# Shaping a nanobody against a Flavobacterium LTXXQ motif family protein

The starting design is a 116-residue nanobody that sits against two helical stretches, and the loop joining them, in an LTXXQ motif family protein from Flavobacterium. Every structure and binding outcome described here is computed, not measured.

Target sequence: MKNIIFAGLACLAFSTTMSAQQLDDSMSDERKEILMQETLKSDMILLSEYVDFDGTQEENLKSFLQLRMELLNDSTISKEEKAALKKGLGKKFLSLLNEGQIEKLKTNQELFEKFTK

Starting design: QVQLQESGGGLVQAGGSLRLSCAASGNVSSIRSRGWYRQAPGKEREFVAGIFLNLPVYADSVKGRFTISRDNAKNTVYLQMNSLKPEDTAVYYCAAREKGSPDAYWGQGTQVTVSS

Numbering is sequential along each chain, with no antibody scheme applied, and residues belong to the nanobody unless marked as the target's.

CDR2 makes mostly hydrophobic contacts. F52 lies against target L71, I77, E81 and L85, and L53 against target L67, E70 and L71. L55 meets target L89 and K92, while V57 covers target A84 and L85.

In CDR1, R32 forms a salt bridge with target D74, hydrogen-bonds to target T76 and touches target I77. K99 in CDR3 pairs with target E70. From the framework, Y37 hydrogen-bonds to target E81, F47 rests on target E80, E81 and A84, and D60 pairs with target K87.

Each step makes substitutions in the parent sequence, the best design up to that point.

## Step 1: L55S and R97A

Carrying L55S and R97A, the nanobody is predicted to bind far more weakly than the parent sequence. No reliable pose emerges. R97 has no steady partner, so the likelier cost is replacing leucine with a small polar serine beside target L89. The parent stays.

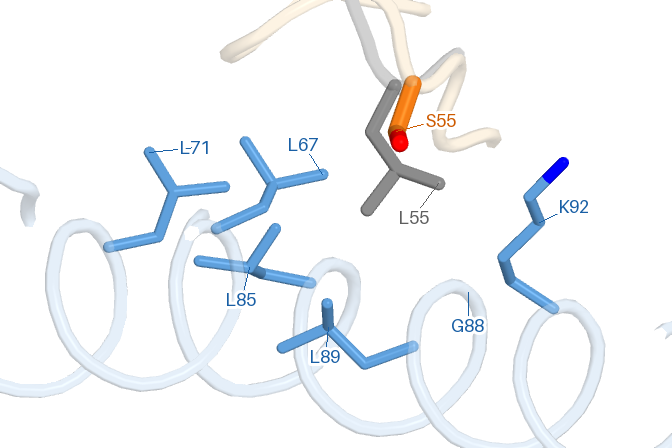
L55S laid onto the parent's pose near target L89 and K92, with the old side chain gray, the new one orange and target residues blue. Here and below, any dashes link polar atoms that lie close in one sampled model; only those that persist from model to model count as bonds in the text.

## Step 2: F52I and N54F

The expected effect of F52I and N54F is that binding gets much weaker. The complex becomes uncertain, and both are dropped. Isoleucine may not match the ring's reach across target L71, I77 and L85, or phenylalanine may crowd target L67, which N54 only grazes.

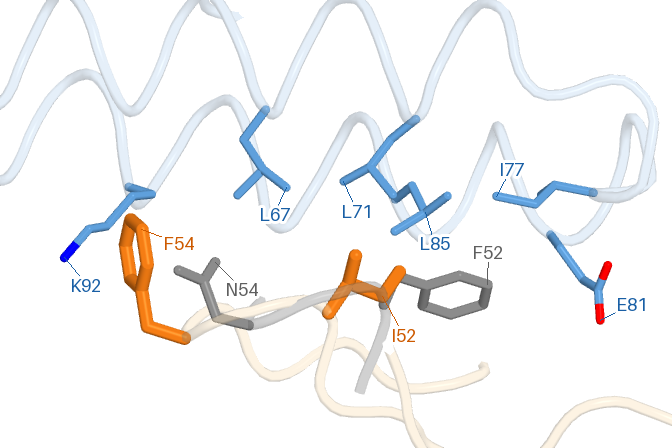
F52I and N54F near target L67, L71, I77 and L85.

## Step 3: R32S, L55I, G100V and S101T

With R32S, L55I, G100V and S101T, predicted binding suffers badly. The variant has no dependable placement and is discarded. Serine cannot reproduce R32's salt bridge with target D74, a plausible cost, but four simultaneous substitutions leave the cause open.

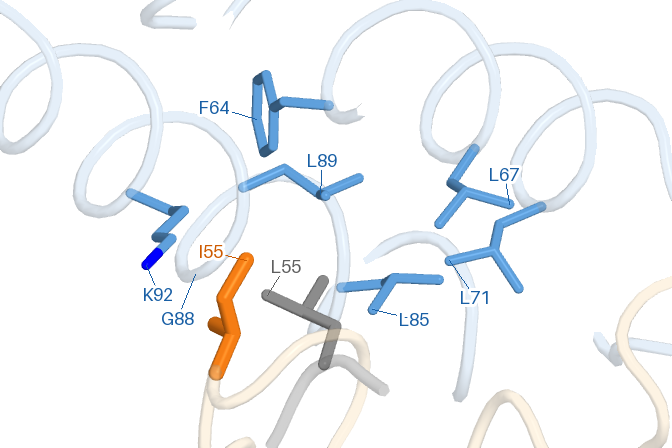
L55I among target L67, L85, L89 and K92.

## Step 4: F52W and P102I

Carrying F52W and P102I, the nanobody is modelled as a far weaker binder than the parent sequence, which stays. Its position is unresolved. P102 only brushes target T76, so suspicion falls on tryptophan, perhaps too large for the space between target L71, I77 and L85.

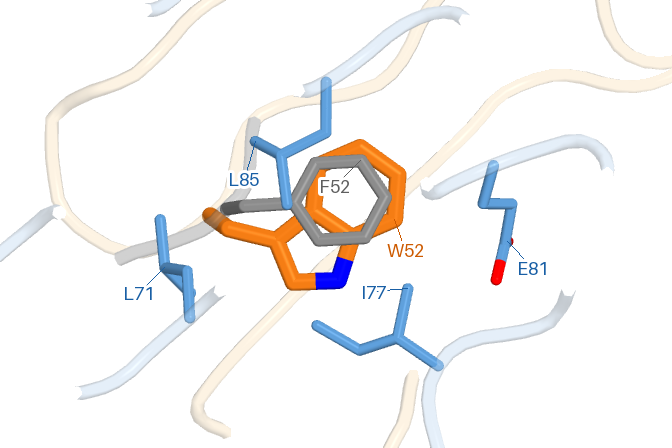
F52W laid onto the parent's pose beside target L71, I77, E81 and L85.

## Step 5: R32K, L53V, V57T and R97D

The predicted effect of R32K, L53V, V57T and R97D is much weaker binding. No convincing pose remains, and none is kept. Lysine retains the charge facing target D74 but offers fewer hydrogen bonds, valine shortens the reach toward target L67, and threonine brings a hydroxyl to nonpolar target A84 and L85. Any of these, or the charge reversal at 97, could contribute.

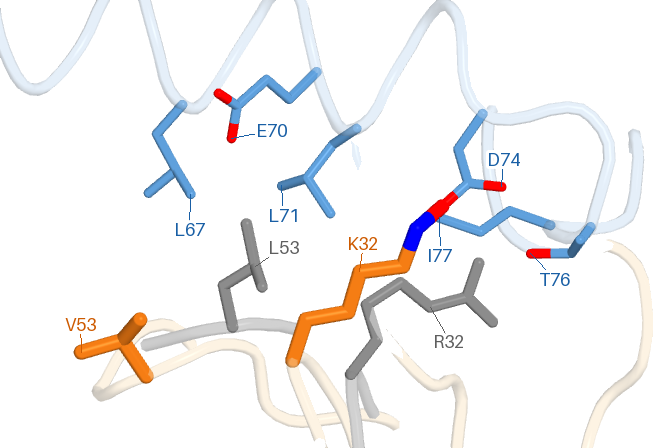
R32K and L53V near target L67, E70, D74 and T76.

## Step 6: L53R and V57I

With L53R and V57I, computed binding falls steeply. The new contacts cannot be read reliably, and the parent stays. Isoleucine may overfill the space against target A84 and L85, although its effect cannot be separated from that of arginine near target L67 and E70.

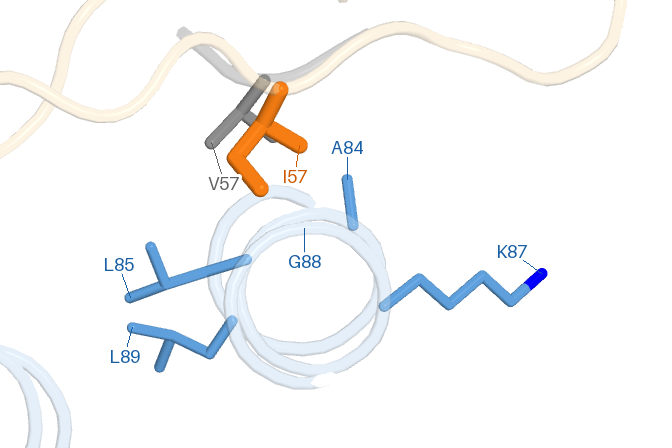
V57I laid onto the parent's pose near target A84, L85 and G88.

## Step 7: F52W, V57I, Y58L and S101R

Carrying F52W, V57I, Y58L and S101R, the nanobody is expected to bind more weakly than the parent sequence. It has no trustworthy pose and is set aside. Y58 and S101 hardly reach the target, whereas F52 and V57 both touch target L85, so enlarging those two may cause crowding.

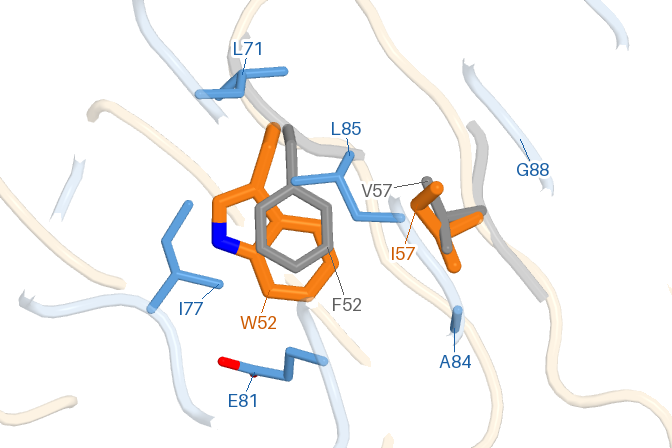
F52W and V57I laid onto the parent's pose near target L71, A84 and L85.

## Step 8: Y58E and E98K

The computed effect of Y58E and E98K is that binding gets stronger, and both enter the parent sequence. Their own contacts do not explain this: position 58 still only grazes target A84, and 98 still has no steady partner. In the new parent, R97 forms a salt bridge with target E81, and L55 rests on target G88 and L89.

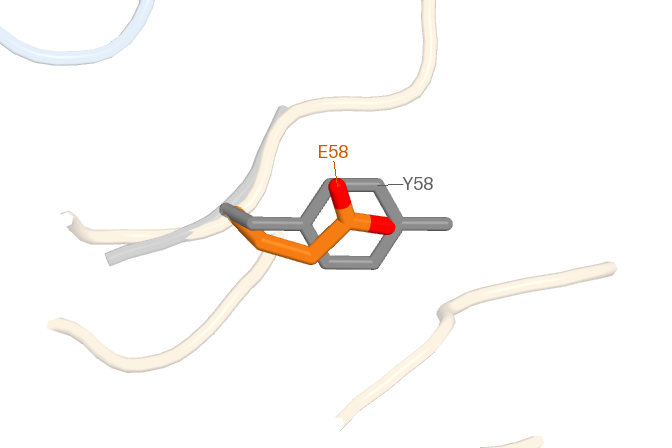
Y58E, with no target residue close enough to be drawn.

## Step 9: R32M, L55R, E58K and G100L

With R32M, L55R, E58K and G100L, modelled binding suffers heavily. The placement becomes unreliable, and the parent stays. Methionine gives up the charge pairing with target D74, while arginine brings a charge to nonpolar target G88 and L89. Either could be costly, as could reversing the charge at 58.

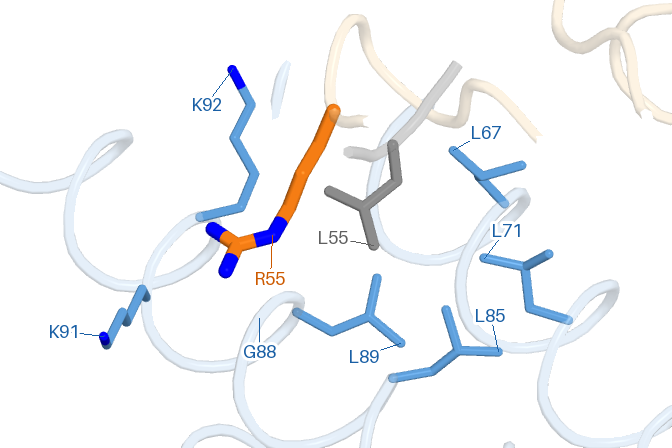
L55R near target G88, L89, K91 and K92.

## Step 10: R32Y and L53G

Carrying R32Y and L53G, the nanobody is predicted to be a weaker binder than the parent sequence. Y32 hydrogen-bonds to target D74 and touches target L71, but the salt bridge and its contacts with target T76 and I77 disappear. G53 keeps almost none of leucine's packing against target L67, E70 and L71.

Elsewhere, F47 loses target E80 and F52 loses target E81. R97 gains contacts with target I77 and the backbone of target T76, apparently too little to compensate. Neither substitution is kept.

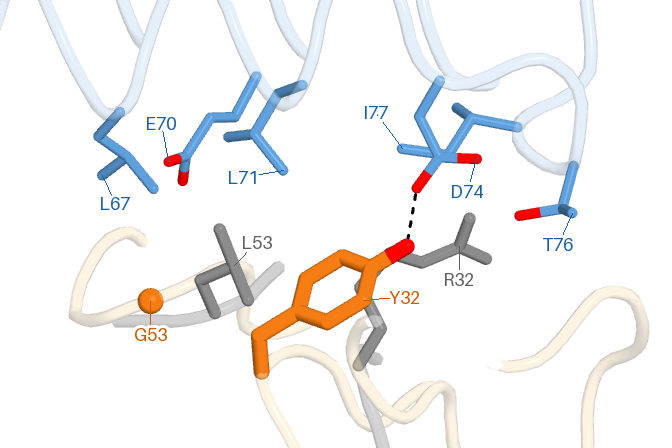
R32Y and L53G near target L67, L71, D74 and I77.

## Step 11: F52R, L55S, V57S and R97H

The expected effect of F52R, L55S, V57S and R97H is far weaker binding. No credible complex emerges, and the parent stays. Three hydrophobic side chains become polar, probably a poor match for target L71, L85 and L89, and histidine is unlikely to preserve the salt bridge with target E81.

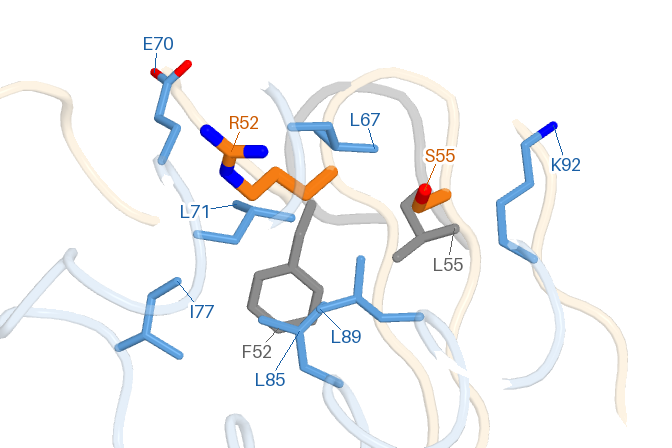
F52R and L55S laid onto the parent's pose near target L71, L85 and L89.

## Step 12: L55I and V57A

With L55I and V57A, predicted binding improves. Where leucine meets only target G88 and L89, I55 also reaches target L67, L71, L85 and K92. A57 still covers target A84 and L85.

The gain comes although F47 loses target E80, L53 loses target E70, and K63 approaches the like charge of target K87. L55I also appears in step 3, so context seems to matter: the smaller alanine may let isoleucine settle deeper. Both are carried forward.

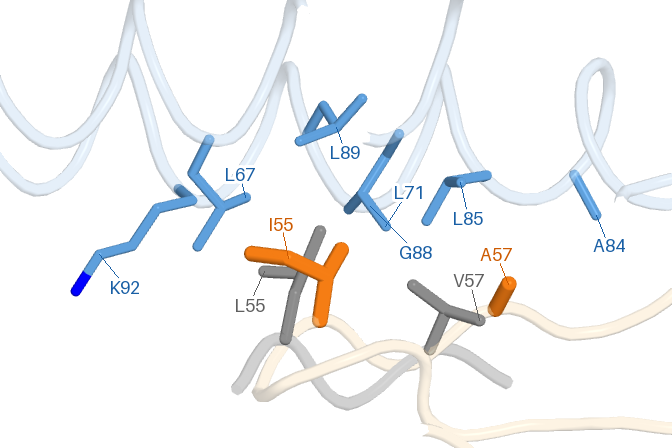
L55I and V57A against target L67, L71, A84, L85 and L89.

## Step 13: I55Q, A59L, R97P and S101P

Carrying I55Q, A59L, R97P and S101P, the nanobody is computed to bind far more weakly than the parent sequence. Its pose is doubtful, and it is dropped. Glutamine puts an amide among the target's leucines, P97 cannot pair with target E81, and the two prolines may distort CDR3.

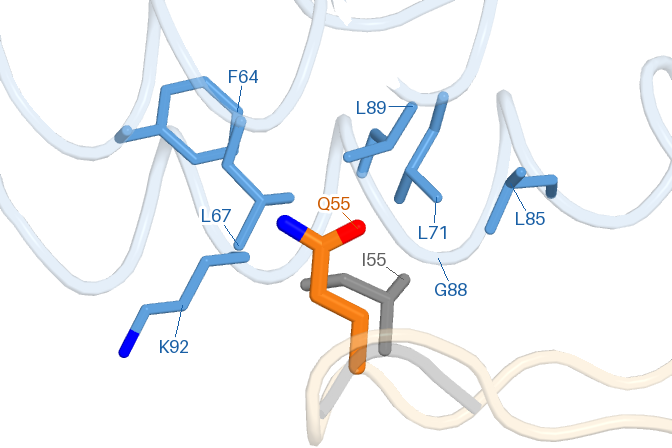
I55Q laid onto the parent's pose among target L67, L71, L85 and L89.

## Step 14: F52V and P102Y

The modelled effect of F52V and P102Y is that binding gets much weaker. The nanobody cannot be placed with confidence, and the parent stays. Valine probably leaves a gap where the ring meets target L71, I77 and L85, though tyrosine's bulk near target T76 may also matter.

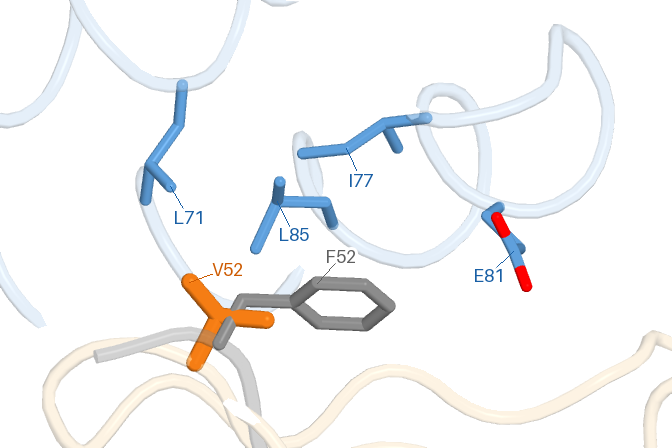
F52V laid onto the parent's pose beside target L71, I77, E81 and L85.

## Step 15: I55Y and A57S

With I55Y and A57S, predicted binding suffers severely. No settled pose results, and neither is kept. Tyrosine may be too bulky for isoleucine's place among target L67, L85 and L89, and serine may bury an unpaired hydroxyl against target A84.

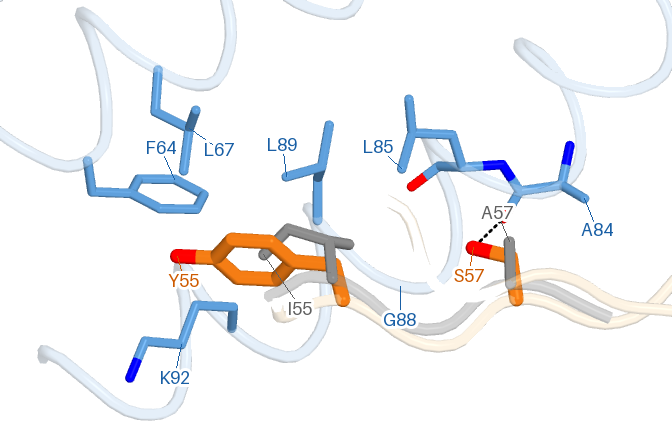
I55Y and A57S near target L67, A84, L85 and L89.

## Step 16: L53R, N54T, S101Y and P102A

Carrying L53R, N54T, S101Y and P102A, the nanobody is expected to bind more strongly than the parent sequence. R53 keeps the contact with target L67 and trades packing against target L71 for a salt bridge with target E70. A102 now rests on target T76, while T54 and Y101 remain marginal.

Arginine's long stem and charged tip plausibly suit this boundary between nonpolar and acidic surface, though no substitution can be credited alone. In step 6, L53R comes with isoleucine rather than alanine at 57, one possible reason for the different result. All four are kept.

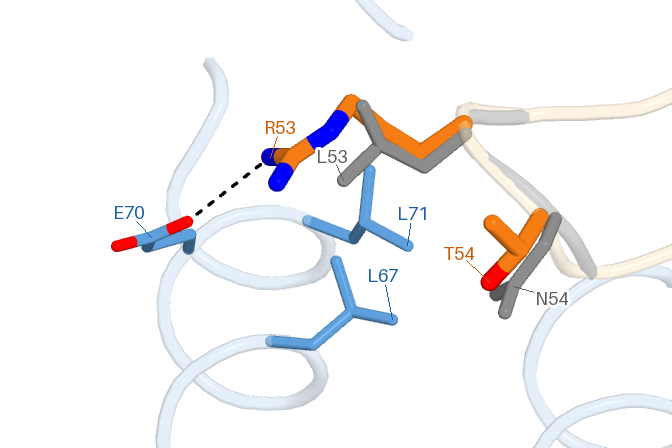
L53R and N54T beside target L67, E70 and L71.

## The final design

The best design combines steps 8, 12 and 16: L53R, N54T, L55I, V57A, Y58E, E98K, S101Y and P102A. Its interface is modelled with confidence, and its predicted binding is far better than the starting design's.

Final sequence: QVQLQESGGGLVQAGGSLRLSCAASGNVSSIRSRGWYRQAPGKEREFVAGIFRTIPAEADSVKGRFTISRDNAKNTVYLQMNSLKPEDTAVYYCAARKKGYADAYWGQGTQVTVSS

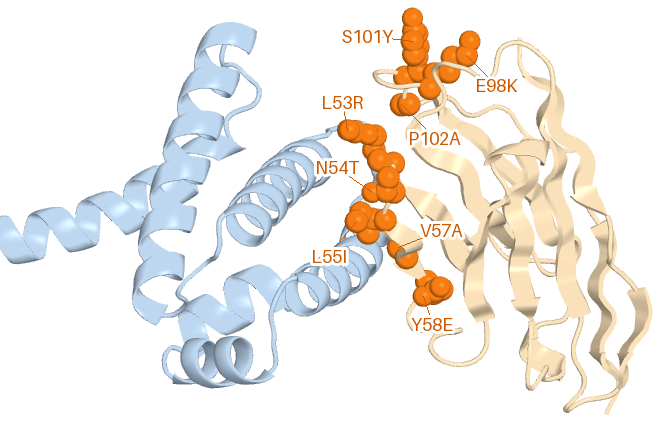
The final complex, with the target pale blue, the nanobody pale orange and side chains that differ from the start as orange spheres.

## What this target wants

The predictions favor a closely fitted hydrophobic center: phenylalanine at 52 against target L71, I77 and L85, isoleucine at 55 among target L67, L85 and L89, and a small alanine at 57 over target A84.

Around that center they favor complementary charges, with R32, R53 and R97 facing target D74, E70 and E81 respectively. Y37, F47 and D60 add framework contacts but are never varied.

Because substitutions always come in groups, the cautions are inferences. The predictions argue against replacing F52, placing polar or bulky aromatic residues at 55, making 57 larger or polar, cutting 53 short, and giving up R32.